Engineer: The target is a peptidoglycan-binding protein from Rhodospirillales: MNRSLFAAFLAATAFAAPAYAACPTDSMTPDMYFAYVEGIQKTLTEQGFRPGVIDGKIGPNTRSAIRAYQKAAKLPVDGCPTQELLDHINFSQPKVYGPGKR

The starting design is a 75-residue minibinder: MLEEFREQLKNMGDSPEAKKTLFENMMAYARYLRKELERLEASGSGSAAEIEEVRRKKRELREIFFKFFEKIRSQ

Backbone model:
């Protein structure tokens, strides 16, 4: 208990709850990242997951839809629009569908 | 369509508009190929050769996607 106490004080200053875990962006420009997220939102919608508005923004509905896809696909469930997610949602077999596809 | 994507990837500079457009077109084609495979598999009229041709296109498109992301990370 003698080495790392000052780290606890810093955590207490964060008043805004980070509603989302930090996701890697792969060093994309903002415009490219916007198109990346929008493309994932379109594909999730077509597969019956509910990401909300297709606006290229990572909101709570988009994270929830990503988590639902990841759970159904047996991927790590992190809610992030990773390249692994994009590869899986576009190219994997067997196909994965959300409840809205029925 | 795949040769057009390869040509565009080869000639793509670091223009944000060119990167965005190519990516959007590749995503649309990926969704098209997915629907086409579903049609062929569900109809029972899709021959094994027709199904394999769509799967070959999906594999090639996947390779173009990987090269695309490799290129934009190097820029």
């Amino acid at each position: 208990m003698n080495r790392s106490l000052f780290a606890a004080f810093l955590a207490a200053t964060a008043f805004a709850a980070p509603a989302y875990a930090a996701c890697p962006t792969d060093s994309m420009t903002p415009d490219m990242y916007f198109a990346y997220v929008e493309g994932i939102q379109k594909t999730l919608t077509e597969q019956g997951f509910r990401p909300g508005v297709i606006d290229g923004k990572i909101g709570p509905n988009t994270r929830s839809a990503i988590r639902a896809y990841q759970k159904a696909a047996k991927l790590p469930v992190d809610g992030c629009p990773t390249q692994e997610l994009l590869d899986h949602i576009n190219f994997s077999q067997p196909k994965v569908y959300g409840p809205g596809k029925r | 369509m795949l040769e057009e994507f390869r040509e565009q990837l080869k000639n793509m500079g670091d223009s944000p508009e060119a990167k965005k457009t190519l990516f959007e077109n590749m995503m649309a084609y990926a969704r098209y190929l997915r629907k086409e495979l579903e049609r062929l598999e569900a109809s029972g009229s899709g021959s094994a050769a027709e199904i394999e041709e769509v799967r070959r296109k999906k594999r090639e498109l996947r390779e173009i996607f990987f090269k695309f992301f490799e290129k934009i990370r190097s820029q």

Where do they meet?

Analyst: The binder's second and third helices lie against two helical stretches of the target, roughly Met32 to Gln47 and Gln83 to Phe91, and the loops beside them. The target offers hydrophobic side chains such as Met32, Tyr36, Leu86 and Phe91, along with charged ones such as Glu46, Asp87 and Lys95. Every structure and binding outcome here is a computer prediction, not a measurement. Each step substitutes one binder residue in the best design so far and is judged against that design.

Engineer: Take p.Ala30Lys. Binder Ala30, in helix 2, rests against target Asn90 and Phe91. Is that a stronger binder, a weaker binder, or no change?

Analyst: A far weaker binder is predicted, so alanine stays. The variant has no reliable bound arrangement. Probably a long, charged side chain cannot fit where a methyl group sits so close to the target.

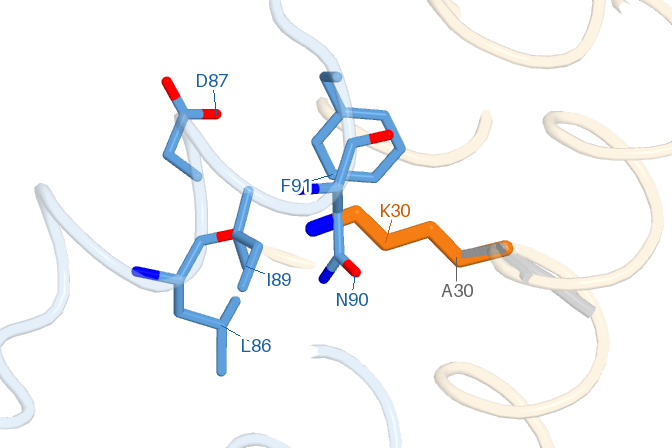
The p.Ala30Lys variant is laid onto the earlier pose near target Asn90 and Phe91, with the old side chain gray, the new one orange and target residues blue. Here and below, any dashes link polar atoms that lie close in one sampled model; the text goes by what most predictions agree on, which may be fewer bonds.

Engineer: Binder Ile72, in helix 3, only grazes target Met32. Is p.Ile72Ala worse at binding than the best design so far?

Analyst: No, they are predicted to be comparable. Alanine makes no lasting target contact, while binder Arg34 gains a salt bridge to target Glu46. The isoleucine seems to contribute little, but without a gain the substitution is not kept.

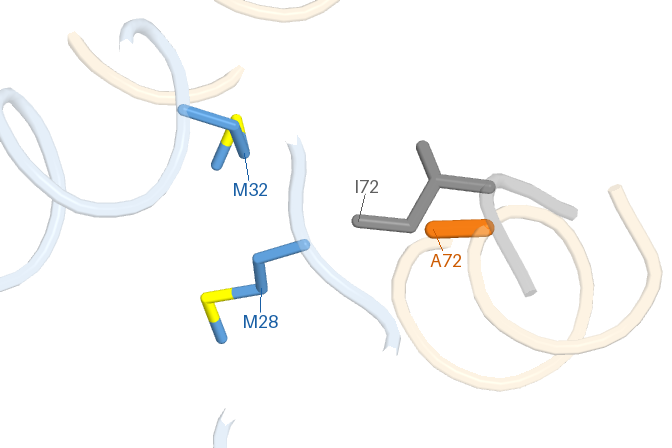
The p.Ile72Ala substitution is shown with target Met28 and Met32.

Engineer: Binder Phe23, in helix 2, sits among target Met32, Ala35, Tyr36 and Leu86. Does p.Phe23Tyr damage the interface?

Analyst: No, binding is expected to hold. Tyrosine loses target Leu86 but keeps the other partners and hydrogen-bonds to the backbone of target Tyr36. Binder Arg34 trades its hydrogen bond to target Gln47 for a salt bridge to Glu46. The shared aromatic ring probably preserves most of the packing. The design keeps phenylalanine.

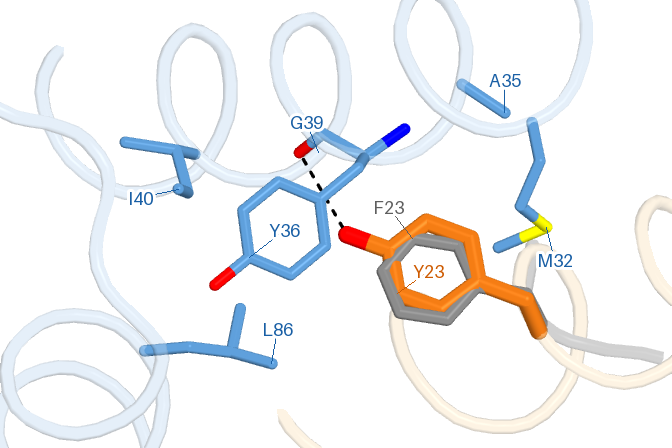
The p.Phe23Tyr substitution is shown among target Met32, Ala35, Tyr36 and Leu86.

Engineer: Binder Phe65, in helix 3, leans on target Leu86 and Phe91. Is p.Phe65Met worth it?

Analyst: Not for binding; no real change is expected, so it is not adopted. Methionine touches only target Phe91. Binder Arg34 also loses its bond to target Gln47, and binder Glu38 its contact with target Lys95. A flexible hydrophobic chain appears to be an adequate stand-in here.

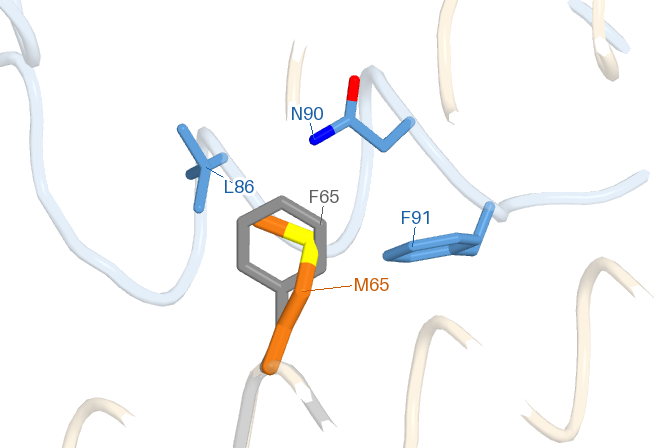
For p.Phe65Met, the old binder is laid onto the new pose beside target Leu86, Asn90 and Phe91.

Engineer: Back to binder Phe23 and its patch of target Met32, Ala35, Tyr36 and Leu86. Does p.Phe23Ala make the binder stick better?

Analyst: No, predicted binding is much worse, and phenylalanine stays. No convincing complex emerges. Since tyrosine is tolerated, the likely cause is removal of the ring, which leaves a methyl group to cover a broad hydrophobic surface.

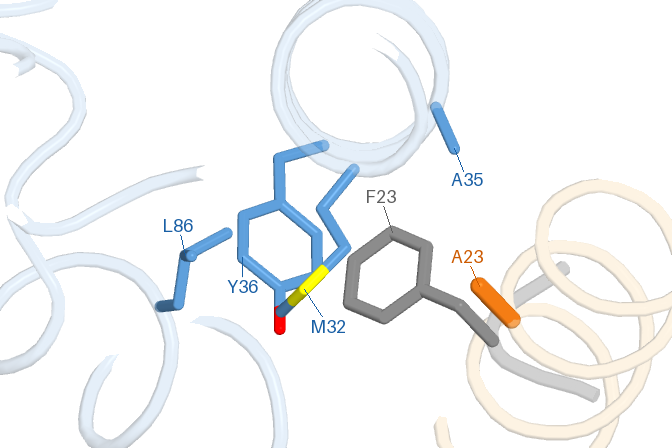
The p.Phe23Ala substitution is shown with target Met32, Ala35, Tyr36 and Leu86.

Engineer: Binder Phe69, in helix 3, nestles against target Met28, Tyr36 and Gln83. What is your verdict on p.Phe69Ile?

Analyst: Unfavourable; computed binding drops sharply, so phenylalanine remains. The variant's position on the target is uncertain. Isoleucine is hydrophobic too, but its shorter, branched side chain probably cannot span the surface that a flat ring covers.

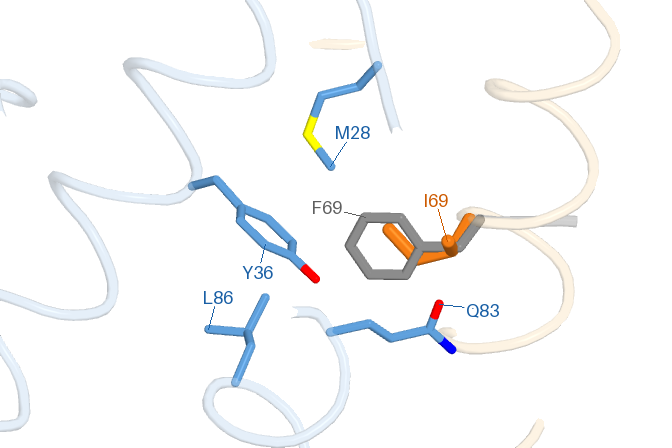
The p.Phe69Ile substitution is shown with target Met28, Tyr36, Gln83 and Leu86.

Engineer: Binder Arg31, in helix 2, lies against target Lys42 and Thr43. It forms a salt bridge with target Glu46, though Lys42 puts a like charge nearby. Is p.Arg31Leu stronger, weaker or unchanged?

Analyst: It is predicted to be much weaker, and arginine stays. The variant cannot be placed on the target with confidence. Losing the salt bridge plausibly costs more than relieving the repulsion saves.

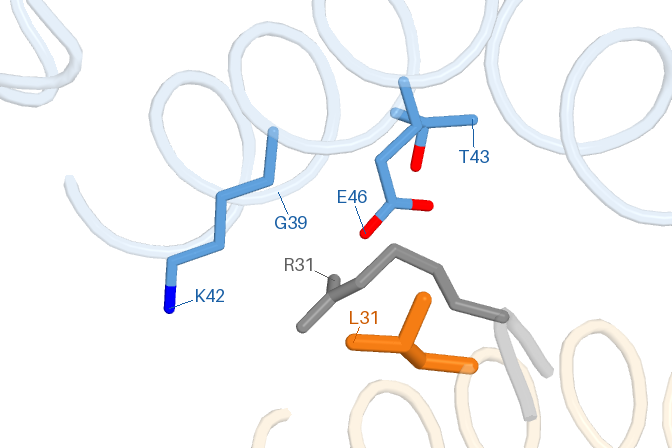
The p.Arg31Leu substitution is shown beside target Lys42, Thr43 and Glu46.

Engineer: Binder Lys19, in helix 2, just brushes target Met32. Does p.Lys19Gln bind worse than the best design so far?

Analyst: No, it is predicted to bind better, and Gln19 is carried forward. Glutamine makes the same faint contact with target Met32. Elsewhere, binder Arg34 gains a salt bridge to target Glu46 and loses its hydrogen bond to target Gln47. The substitution removes a positive charge at the interface's edge, but the contacts do not explain the gain: the same Arg34 exchange accompanies p.Phe23Tyr without any benefit.

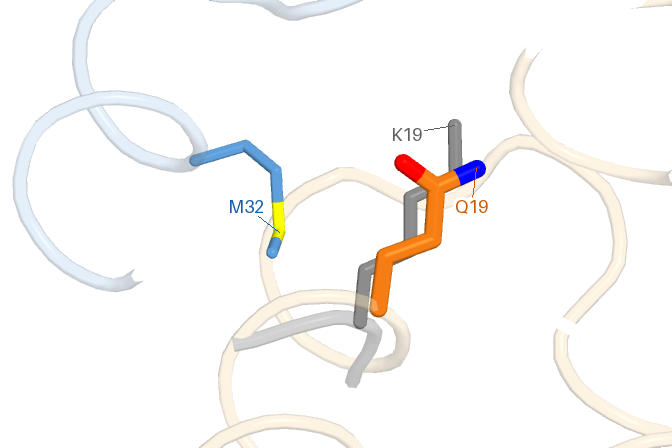
The p.Lys19Gln substitution is shown next to target Met32.

Engineer: With Gln19 in place, binder Phe23 still meets target Met32, Ala35, Tyr36 and Leu86. Would p.Phe23Asp harm the interface?

Analyst: Yes, modelled binding suffers badly, and the substitution is dropped. There is no trustworthy bound structure. Aspartate lacks the ring, as alanine does, and would also put a charge against a hydrophobic patch, where shedding its water is likely to be costly.

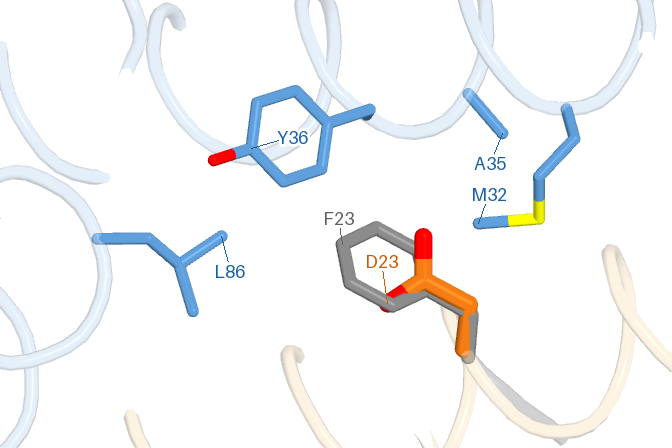
The p.Phe23Asp variant is laid onto the earlier pose among target Met32, Ala35, Tyr36 and Leu86.

Engineer: Binder Lys58, in helix 3, makes only glancing contact with target Asn90 and Phe91. Is p.Lys58Arg worth making?

Analyst: Probably, yes. A gain in binding is predicted, and Arg58 joins Gln19 in the best design so far. Arginine hydrogen-bonds to the backbone of target Asn90 and Phe91 and rests against Phe91. Binder Glu41 also picks up a salt bridge with target Lys95. The charge is unchanged, so the likely advantage is shape: arginine's broad, flat tip can donate hydrogen bonds in several directions, which suits the exposed backbone at the end of a target helix.

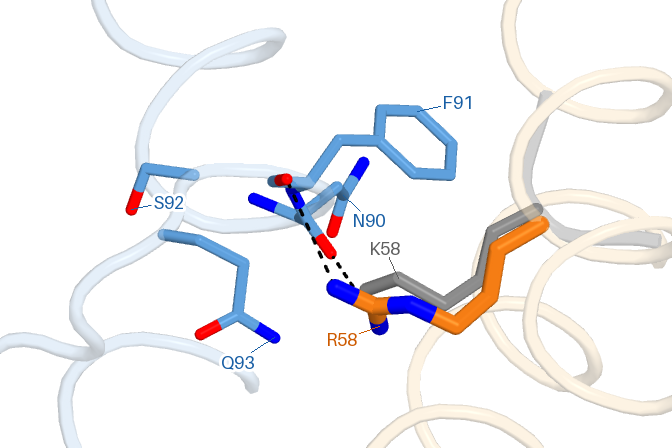
The p.Lys58Arg substitution is shown with target Asn90, Phe91, Ser92 and Gln93.

Engineer: Binder Met27, in helix 2, reaches target Gly39, Leu86 and Asn90. Does p.Met27Phe give a tighter hold on the target?

Analyst: No, computed binding is far worse, so methionine is retained. Phenylalanine keeps those partners and adds target Ile40, but other contacts go. Binder Arg31 stops packing against target Glu46, binder Glu38 loses its hydrogen bond to target Tyr97, and binder Glu41 its salt bridge to target Lys95. The rigid ring may be too bulky here, shifting the rest of the helix.

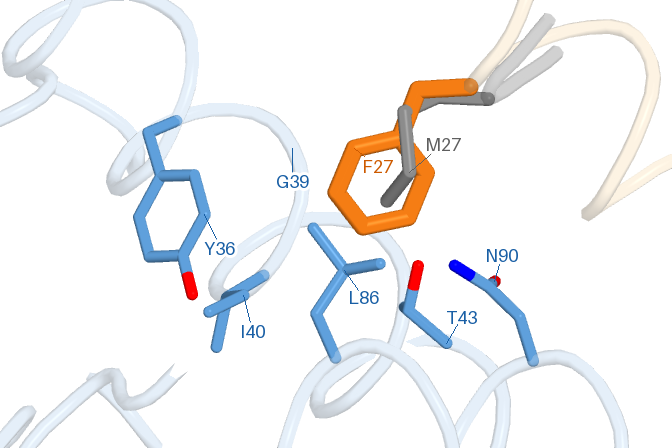
The p.Met27Phe substitution is shown among target Gly39, Ile40, Leu86 and Asn90.

Engineer: How would you judge p.Met27Ser, replacing that same methionine against target Gly39, Leu86 and Asn90?

Analyst: Unfavourable; predicted binding falls steeply, and methionine again stays. Serine has no persistent contact with the target. Packing is also lost between binder Arg31 and target Glu46, and between binder Glu38 and target Lys95. Serine is probably too short and polar to fill the space. Together with phenylalanine, it suggests that this position needs both reach and flexibility.

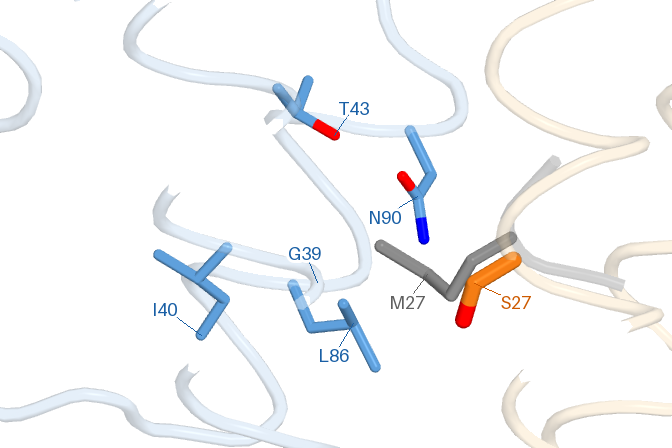
The p.Met27Ser substitution is shown with target Gly39, Leu86 and Asn90.

Engineer: Binder Phe69 still lies against target Met28, Tyr36 and Gln83. Where does p.Phe69Met belong: stronger, weaker or no change?

Analyst: Weaker by a wide margin in the prediction, so it is not kept. Methionine holds on to target Tyr36 and Gln83 but loses Met28. With both a branched and a flexible hydrophobic replacement faring poorly, the breadth of the aromatic ring seems to be what matters.

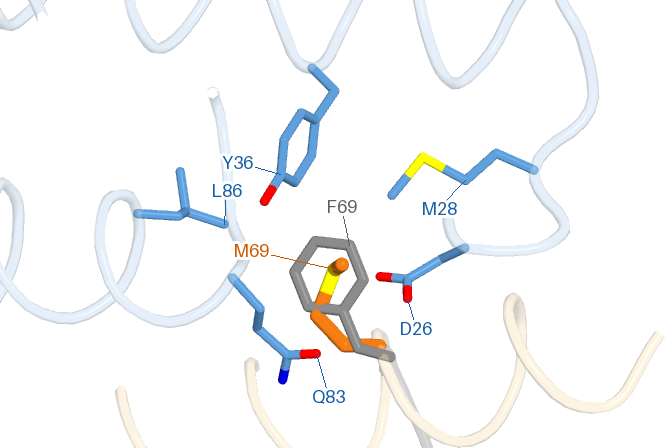
The p.Phe69Met substitution is shown near target Met28, Tyr36, Gln83 and Leu86.

Engineer: Consider binder Phe65 again, on target Leu86 and Phe91. Is p.Phe65Tyr a poorer binder than the best design so far?

Analyst: Yes, it is expected to be far poorer, and phenylalanine stays. Tyrosine keeps both partners and also touches target Asp87, while binder Arg31 loses its packing against target Glu46 and binder Ile72 its contact with target Met32. The added hydroxyl may crowd the site or be buried without a good hydrogen bond. Methionine, tolerated earlier, would pose neither problem.

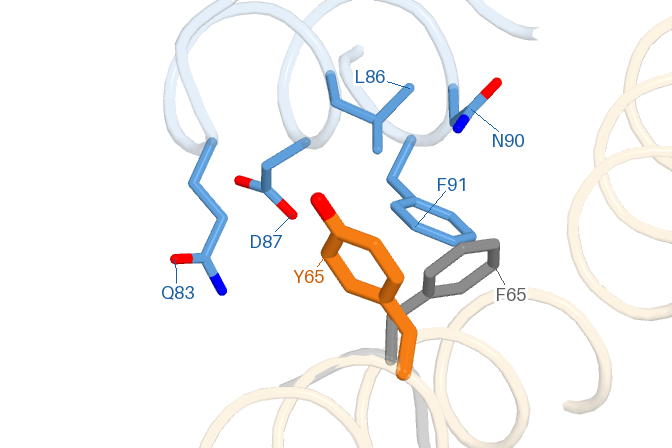
The p.Phe65Tyr substitution is shown beside target Leu86, Asp87 and Phe91.

Engineer: Binder Glu38, in helix 2, touches Lys95 and Tyr97 in a target loop and hydrogen-bonds to that tyrosine. Does p.Glu38Tyr damage the interface?

Analyst: No, it is predicted to benefit binding, and Tyr38 is carried forward with Gln19 and Arg58. The new ring lies against target Val96 and Tyr97. The hydrogen bond and the contact with target Lys95 are gone, as is the contact of binder Ile72 with target Met32. Covering the loop's hydrophobic side chains probably repays the loss of a polar bond for which water can compete.

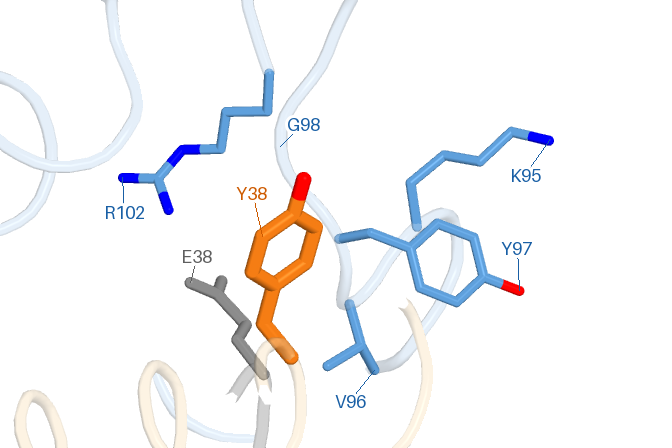
The p.Glu38Tyr substitution is shown with target Lys95, Val96 and Tyr97.

Engineer: In this design, binder Arg31 touches target Lys42, Thr43 and Glu46, with a salt bridge to the last. Is p.Arg31Leu worthwhile in this setting?

Analyst: Probably not; binding is predicted to fall, so arginine is kept. Leucine touches only target Glu46 and cannot pair with its charge. The loss is clear but less severe than before, perhaps because the substitutions adopted since then help hold the binder in place.

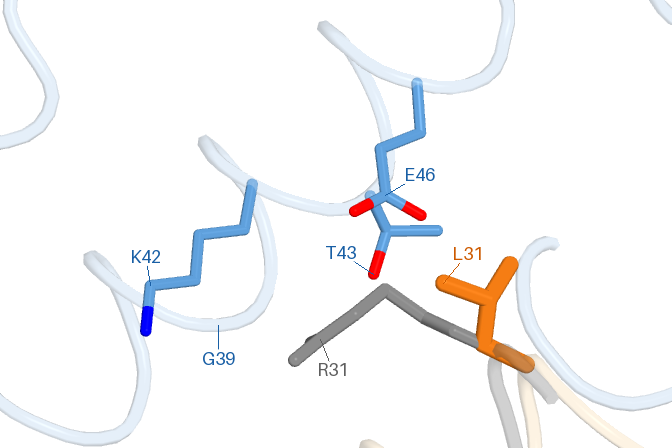
The p.Arg31Leu substitution is shown with target Gly39, Lys42, Thr43 and Glu46.

Engineer: Binder Glu17, in helix 2, has no consistent contact with the target. Does p.Glu17Ser make the binder stick better?

Analyst: No, modelled binding stays roughly where it is, and glutamate remains. Serine does not engage the target either. Binder Lys35 gains a contact with target Glu46, and binder Ile72 with target Met32, without evident benefit. The position is probably too far from the target to matter much.

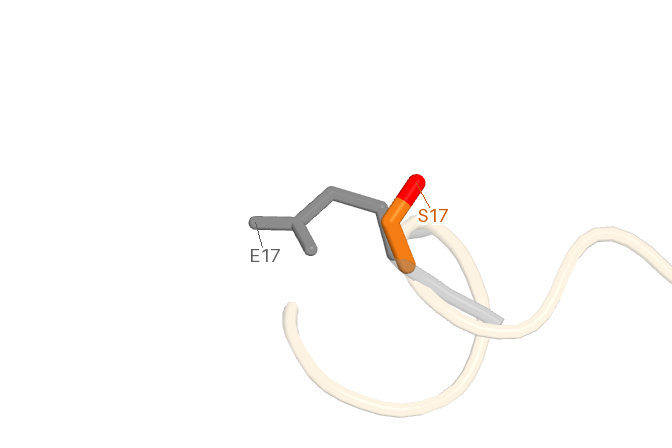
The p.Glu17Ser substitution is shown with no target residue near enough to draw.

Engineer: Which design comes out best overall?

Analyst: The one carrying p.Lys19Gln, p.Glu38Tyr and p.Lys58Arg. It is predicted to bind far better than the starting design, and its interface is modelled with confidence. Its sequence is: MLEEFREQLKNMGDSPEAQKTLFENMMAYARYLRKELYRLEASGSGSAAEIEEVRRKRRELREIFFKFFEKIRSQ

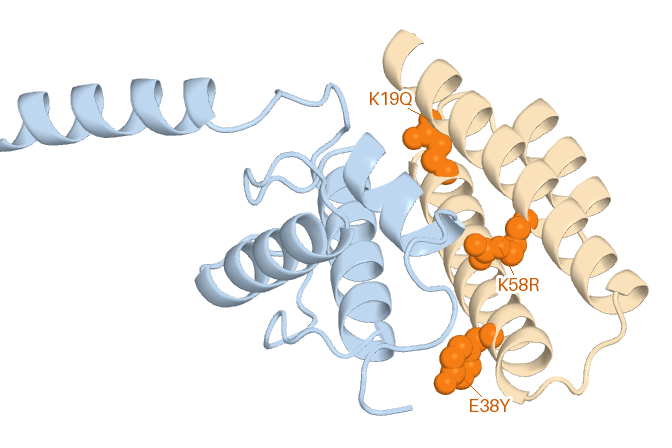
The whole final complex is shown with the target pale blue, the binder pale orange and the side chains that differ from the start as orange spheres.

Engineer: What does this target want from a binder?

Analyst: The predictions favour a closely fitted hydrophobic centre. Binder position 23 needs an aromatic ring, phenylalanine or tyrosine, over target Met32, Ala35 and Tyr36, and position 69 prefers phenylalanine against target Met28 and Tyr36. Flexible methionine suits position 27, small alanine suits 30, and phenylalanine or methionine serves at 65.

Around that centre, they favour arginine at 31 to pair with target Glu46, arginine at 58 to bond with the backbone of target Asn90 and Phe91, and tyrosine at 38 to cover target Val96 and Tyr97. Glutamine at 19 helps for unclear reasons, while the substitutions at 17 and 72 make little difference.

They argue against lysine at 30, a small or charged residue at 23, phenylalanine or serine at 27, and leucine at 31. Even conservative-looking changes in the centre, such as tyrosine at 65 or isoleucine or methionine at 69, are predicted to weaken binding greatly.